A tyrosine on one helix of a bacterial polymerase nucleotidyl transferase domain-containing protein sits among charged neighbours, in the site addressed here by a nanobody (VHH). Every structure and binding outcome below comes from computation, and none has been measured.

Target: MDKKEILEAISRQKLYLHEKYHVKNIGVFGSVARDEQTENSDVDVLVEFESPIGFFEFVRMEDFLSGILRKKVDLVSRKALKSAMKDDVLKETIYV

Starting nanobody: EVQLVESGGGLVQAGGSLRLSCVASGITISGRPMAWYRQPPGNERDWVATIDSDGTYYADSVKGRFTVSRDNAKNTLYLQMNSLEPEDTATYYCWDFKNNIWGQGTLVTVSS

This is the structural model for those sequences.
Amino acid sequence: MDKKEILEAISRQKLYLHEKYHVKNIGVFGSVARDEQTENSDVDVLVEFESPIGFFEFVRMEDFLSGILRKKVDLVSRKALKSAMKDDVLKETIYV
Amino acid sequence: EVQLVESGGGLVQAGGSLRLSCVASGITISGRPMAWYRQPPGNERDWVATIDSDGTYYADSVKGRFTVSRDNAKNTLYLQMNSLEPEDTATYYCWDFKNNIWGQGTLVTVSS
Repeated sequence: MDKKEILEAISRQKLYLHEKYHVKNIGVFGSVARDEQTENSDVDVLVEFESPIGFFEFVRMEDFLSGILRKKVDLVSRKALKSAMKDDVLKETIYV
Repeated sequence: EVQLVESGGGLVQAGGSLRLSCVASGITISGRPMAWYRQPPGNERDWVATIDSDGTYYADSVKGRFTVSRDNAKNTLYLQMNSLEPEDTATYYCWDFKNNIWGQGTLVTVSS
């Protein structure tokens, strides 16, 4: 999948993820956002929630997205971003 | 080969009801996420409803009017649509998350 296909696949799920997992915003960062992905690259996904979700729900959401994209998804909550990474991740994130 | 076949679309007056069916072959739908999407004329596909092992989920625009369900014995996904509005006019597609497969769609036209 190229960047456009990855973004479209996630966008198609956005309202469902909002209803089930309280997702406010979701986007792609890392190598996919920079057009540097290889066939074996993970997909880095940034998510922001309207209200807290549990650890098991977070893992299930990550697995769901991995299934949709047929690639390993590294799901990262905006609130969990470490200070050292935060500016770089936010600058490059492409929101759907 | 995995196939999804939608049916039950048609022309209906506003306030009316329709029941859409999606018959699956080549997969067992039990226990997997299955969804309905719709594509209004000239627009992108919009999510309508999902059924999964945890429950059912609906877009705000259809809550209280639409019900997604499935009959595992018939391997069939359903969408019961009540209190239809002209804004519900679209081609309706069922979708299988695991295989990322769409049906051919069934047209619903709601006249005022």

Numbering runs sequentially along each chain, without an antibody scheme. Each variant is made from and compared with the reference, the best design so far.

## Tryptophan at 52

What happens when the binder's Asp52, in CDR2, changes to Trp?

Prediction: Affinity decreases sharply. Asp52 hydrogen-bonds to the target's Tyr16 and forms a salt bridge with its Lys20. Tryptophan is bulky and uncharged, so it probably cannot fill either role, and the variant has no reliable bound model.

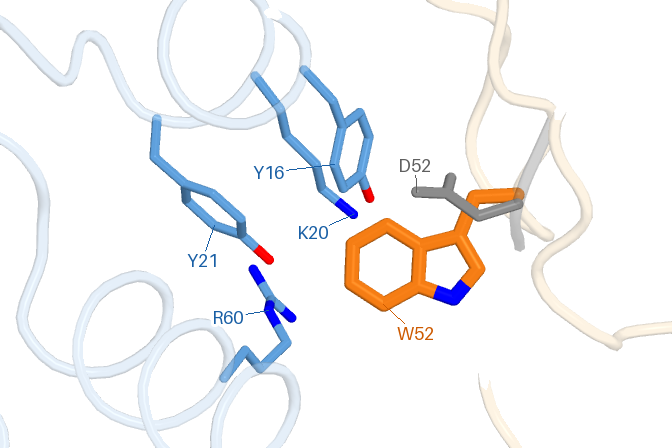
Asp52 to Trp is overlaid on the reference pose near target Tyr16 and Lys20, with the old side chain gray, the new one orange and target residues blue. In every panel, a dashed line is a polar contact in that particular model; the discussion ignores those that don't recur across predictions.

## Lysine at 97

How does the binder respond to Phe97 to Lys, in CDR3?

Prediction: There is a large decrease in predicted affinity. Phe97 rests against Phe64, Gly67 and Ile68, a nonpolar patch on a target helix. Lysine would bring a charge onto that patch, which may be why no dependable complex emerges.

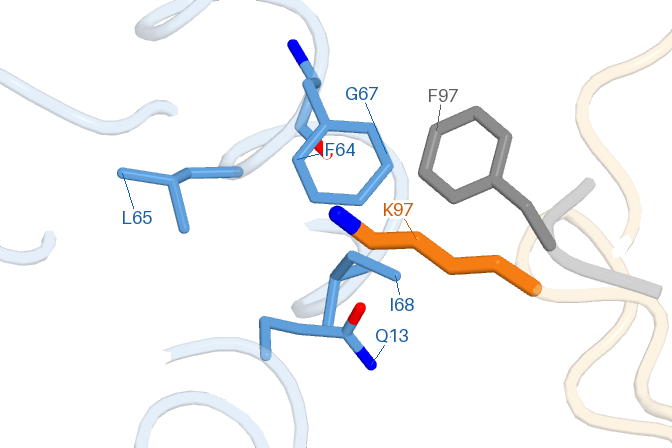
Phe97 to Lys is overlaid on the reference pose beside target Phe64, Gly67 and Ile68.

## Isoleucine at 97

What about Phe97 to Ile?

Prediction: Affinity decreases. Isoleucine still meets the target's Phe64 but no longer reaches Gly67 or Ile68. Elsewhere, binder Trp95 trades target Ile68 for Arg12, and binder Tyr57 stops leaning on target Glu19. Being nonpolar seems insufficient here, as a short, branched side chain covers less of the helix than a ring.

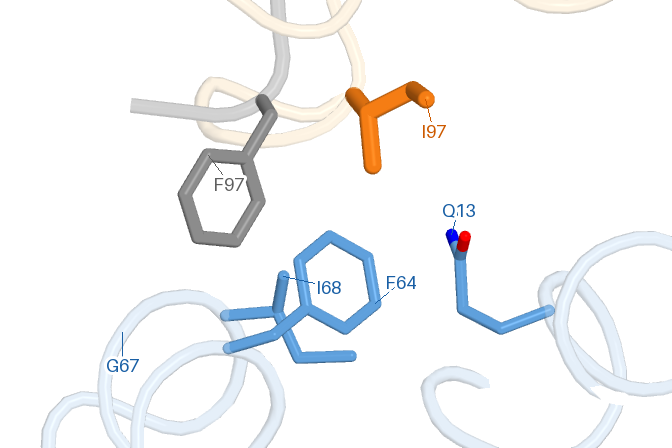
Phe97 to Ile is shown with target Phe64, Gly67 and Ile68.

## Serine at 52, leucine at 54

What follows from changing Asp52 to Ser and Asp54 to Leu together in CDR2?

Prediction: Affinity decreases steeply, and the binder cannot be placed with confidence. Both aspartates pair with the target's Lys20, and Asp52 also bonds to Tyr16. Leaving that lysine without these negative partners is a likely cause, though the two changes cannot be judged separately.

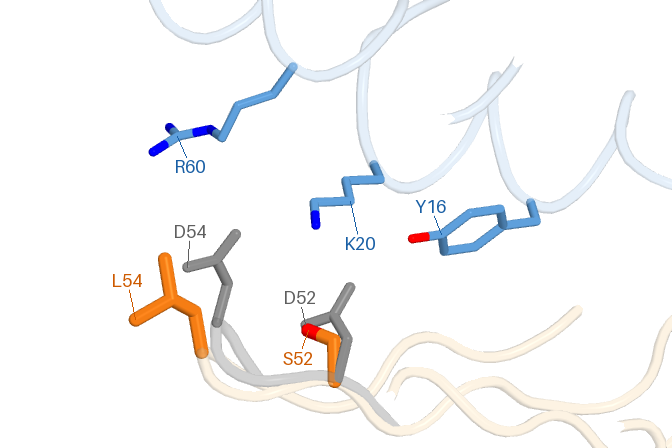
Asp52 to Ser and Asp54 to Leu are overlaid on the reference pose near target Tyr16, Lys20 and Arg60.

## Lysine at 32, tryptophan at 97

How does Arg32 to Lys, in CDR1, fare alongside Phe97 to Trp?

Prediction: Affinity increases, and this variant becomes the reference. Trp97 covers the target's Phe64, Gly67 and Ile68 as phenylalanine does, and adds a hydrogen bond to the Phe64 backbone, something its ring NH makes possible. Binder Pro33 also settles against Phe64. Position 32 has no lasting target contact with either residue. The contacts make Trp97 the more plausible contributor, but neither change is tested alone.

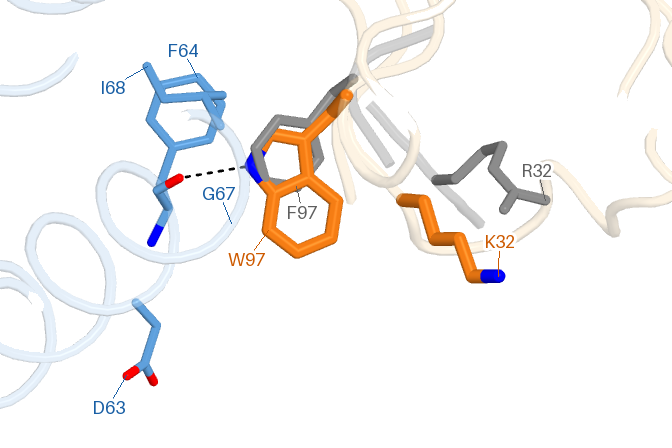
Phe97 to Trp and Arg32 to Lys are shown with target Asp63, Phe64, Gly67 and Ile68.

## Serine at 95

What is the effect of Trp95 to Ser, at the base of CDR3?

Prediction: A large decrease in modelled affinity results. In the reference, Trp95 lies against the target's Gln13, Phe64 and Ile68, spanning both helices of the site. Tiny, polar serine would presumably leave a gap there, and the binding pose becomes uncertain.

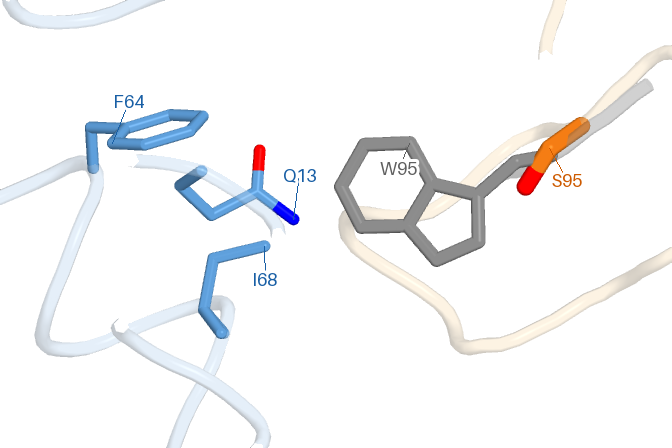
Trp95 to Ser is shown with target Gln13, Phe64 and Ile68.

## Phenylalanine at 33, tyrosine at 100

What do Pro33 to Phe in CDR1 and Asn100 to Tyr in CDR3 do together?

Prediction: Affinity decreases greatly, with no trustworthy pose. Pro33 sits against the target's Phe64, while Asn100 only grazes Met1, Arg12 and Ile68. Replacing the compact, rigid proline could crowd Phe64 or reshape the loop, but the tyrosine could also be responsible.

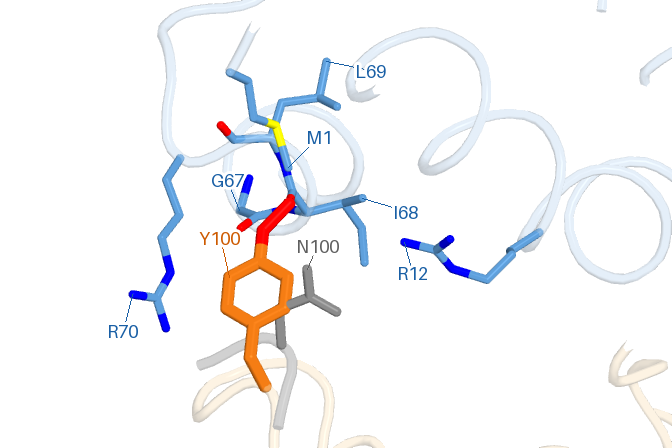
Asn100 to Tyr, one of the paired changes, is shown near target Met1, Arg12, Ile68 and Arg70.

## Isoleucine at 97, from tryptophan

What happens with Trp97 to Ile?

Prediction: The decrease in predicted affinity is large. Isoleucine keeps contact with the target's Phe64 but gives up the backbone hydrogen bond and the reach to Gly67 and Ile68. Binder Pro33 also leaves Phe64, Trp95 leaves Ile68, and Tyr37 loses its hydrogen bond to target Gln13. Isoleucine has now fallen short of both aromatic residues, suggesting that a broad ring helps seat the surrounding interface.

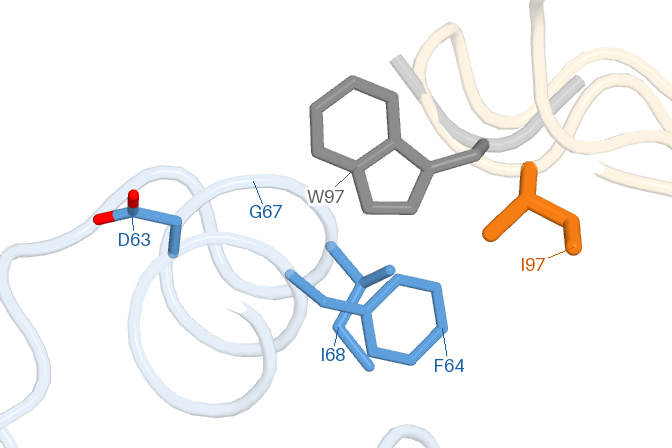
Trp97 to Ile is shown with target Asp63, Phe64, Gly67 and Ile68.

## Leucine at 100

How does the binder take Asn100 to Leu, in CDR3?

Prediction: Affinity increases, so Leu100 joins Lys32 and Trp97 in the reference. Where asparagine only skims the target, leucine rests on Arg70, in a target loop, perhaps using the hydrocarbon stretch of that side chain. However, binder Trp97 loses its packing against target Phe64, Gly67 and Ile68, so the contacts do not fully explain the gain.

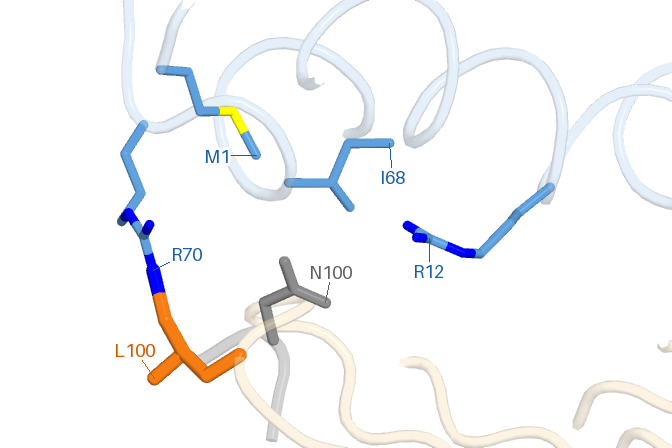
Asn100 to Leu is shown with target Met1, Arg12, Ile68 and Arg70.

## Tryptophan at 50

What comes of Thr50 to Trp, in CDR2?

Prediction: Affinity decreases sharply, and no convincing bound arrangement is found. Thr50 fits against the target's Tyr16, which binder Trp47, Asp52 and Tyr57 also touch. There is probably too little room in this cluster for a double ring.

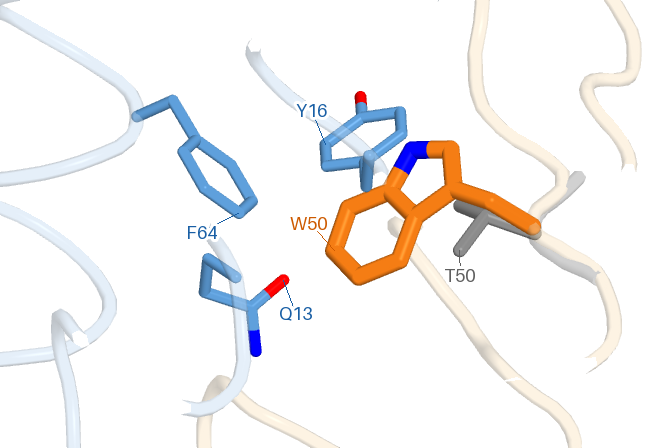
Thr50 to Trp is overlaid on the reference pose near target Gln13, Tyr16 and Phe64.

## Isoleucine at 57

And if Tyr57, also in CDR2, changes to Ile?

Prediction: Again, computed affinity decreases by a wide margin. Tyr57 lies across the target's Tyr16, Glu19 and Lys20. A flat ring with a polar tip suits that mix of aromatic and long charged side chains. Isoleucine likely cannot span it, and the model gives no secure placement.

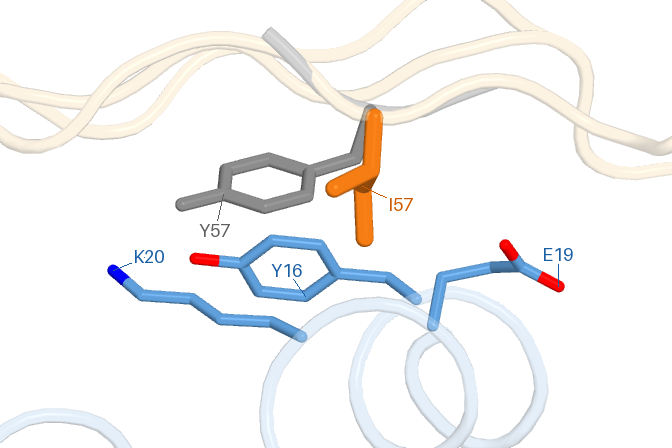
Tyr57 to Ile is overlaid on the reference pose beside target Tyr16, Glu19 and Lys20.

## Tyrosine at 52

What does Asp52 to Tyr do?

Prediction: It brings a large decrease in expected affinity and leaves the pose unresolved. Tyrosine can form hydrogen bonds, but its hydroxyl sits much farther out than the aspartate group that bonds to target Tyr16, and it has no charge for Lys20. As with tryptophan, added bulk and lost charge may both count.

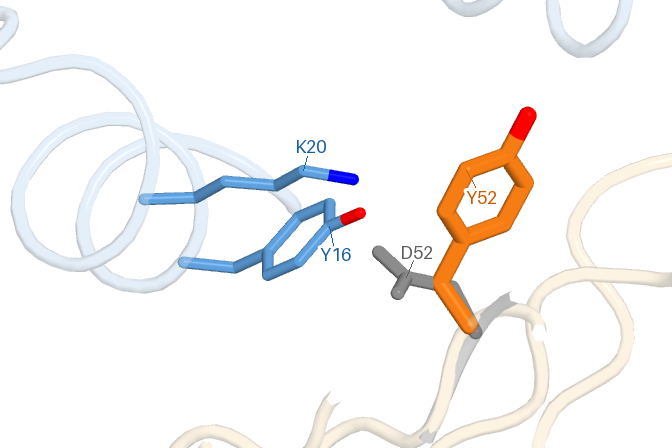
Asp52 to Tyr is overlaid on the reference pose near target Tyr16 and Lys20.

## Tryptophan at 54, glutamine at 95

How do Asp54 to Trp and Trp95 to Gln fare as a pair?

Prediction: Affinity decreases heavily, without a reliable complex. One change removes a salt bridge to the target's Lys20, and the other removes the ring lying on Gln13, Phe64 and Ile68. Either could be enough, given what each residue does in the reference, so the loss cannot be assigned to one.

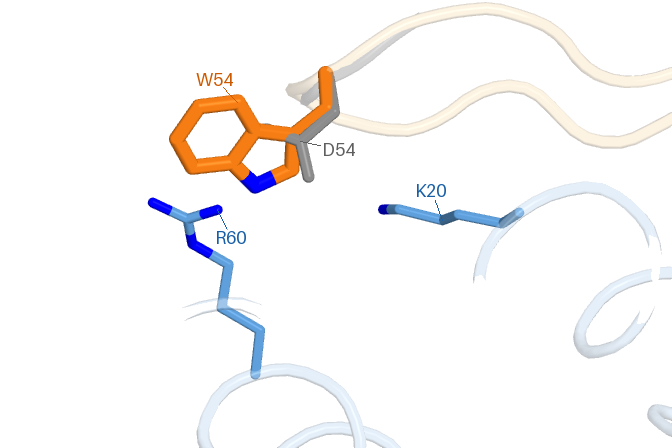
Asp54 to Trp, one of the paired changes, is overlaid on the reference pose near target Lys20 and Arg60.

## Tryptophan at 99

What is the result of Asn99 to Trp, in CDR3?

Prediction: Affinity increases, and the change is carried into the reference. Asn99 hydrogen-bonds to the target's Arg12 in the previous reference, whereas Trp99 only brushes Arg70. Meanwhile, binder Trp97 regains its packing on Phe64 and Gly67 and hydrogen-bonds to the Phe64 backbone, while Trp95 lets go of Gln13. The benefit may therefore be indirect, arising from how the loop presents Trp97.

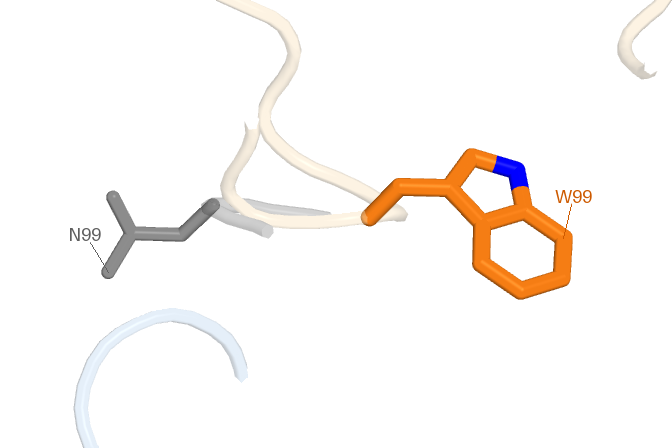
Asn99 to Trp is shown with the previous binder overlaid on the new pose, and no target residue is near enough to be drawn.

## Phenylalanine at 54

What happens when Asp54 changes to Phe?

Prediction: A steep decrease in predicted affinity follows, and the binder has no well-defined position. In this reference, Asp54 packs against the target's Lys20 and forms salt bridges with both Lys20 and Arg60. A neutral ring cannot balance those positive charges. Because this change is made alone, it gives the clearest evidence that the aspartate matters.

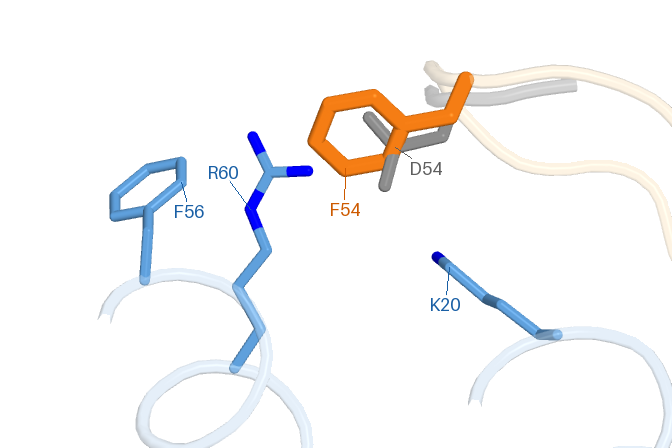
Asp54 to Phe is overlaid on the reference pose near target Lys20, Phe56 and Arg60.

## Tyrosine at 52, with Trp99 present

How does Asp52 to Tyr fare now that the reference carries Trp99?

Prediction: Affinity again decreases sharply, with no credible pose. Asp52 still bonds to the target's Tyr16 and pairs with Lys20, and the altered CDR3 apparently cannot make up for losing those interactions.

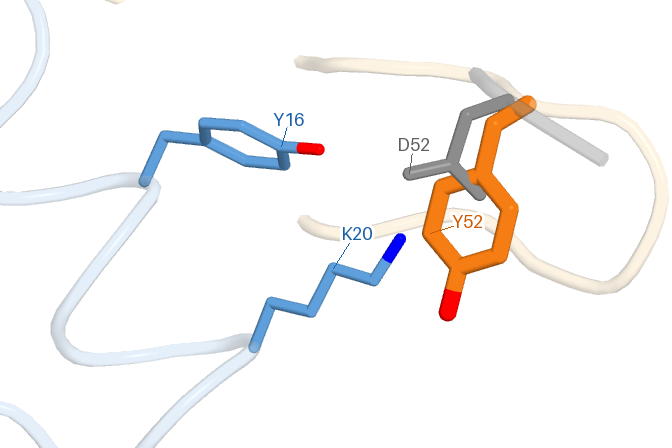
Asp52 to Tyr is overlaid on the updated reference pose beside target Tyr16 and Lys20.

## What this target wants

The best design overall carries Arg32 to Lys, Phe97 to Trp, Asn99 to Trp and Asn100 to Leu. Its predicted affinity is far above that of the starting nanobody, and its interface is modelled with confidence.

Final nanobody: EVQLVESGGGLVQAGGSLRLSCVASGITISGKPMAWYRQPPGNERDWVATIDSDGTYYADSVKGRFTVSRDNAKNTLYLQMNSLEPEDTATYYCWDWKWLIWGQGTLVTVSS

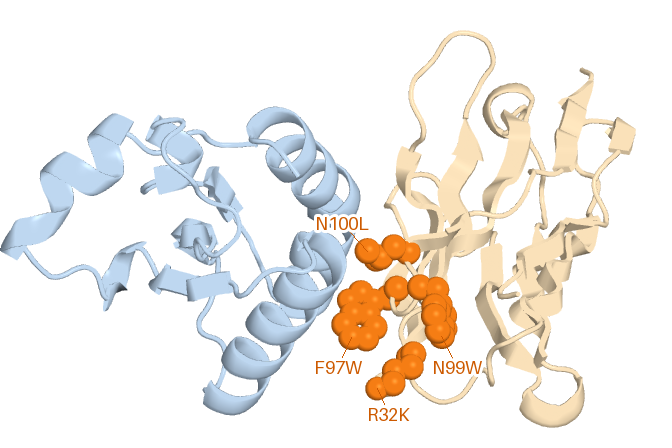
The whole final complex is shown with the target pale blue, the binder pale orange and the side chains that differ from the start as orange spheres.

Around the target's Tyr16, Lys20 and Arg60, the predictions favor the original CDR2: short, negative aspartates at 52 and 54, compact threonine at 50 and a tyrosine ring at 57. Against the target's Phe64, Gly67 and Ile68, they favor broad aromatic side chains, with tryptophan at binder positions 95 and 97 and Pro33 alongside. At the edge near target Arg70, they favor Leu100 and Trp99, the latter perhaps for its effect on the loop.

The framework contributes too, although no variant tests it. Binder Tyr37 meets target Arg12 and Gln13, Trp102 rests on Arg12, and Trp47 covers Leu15, Tyr16 and Glu19. Binder Lys63 pairs with Glu19, while Asp60 places a like charge close to it.

The predictions argue against replacing the aspartates with neutral or bulky residues, putting a large ring at 50, trading the rings at 57, 95 or 97 for smaller side chains, and bringing a positive charge onto the nonpolar patch at the target's Phe64.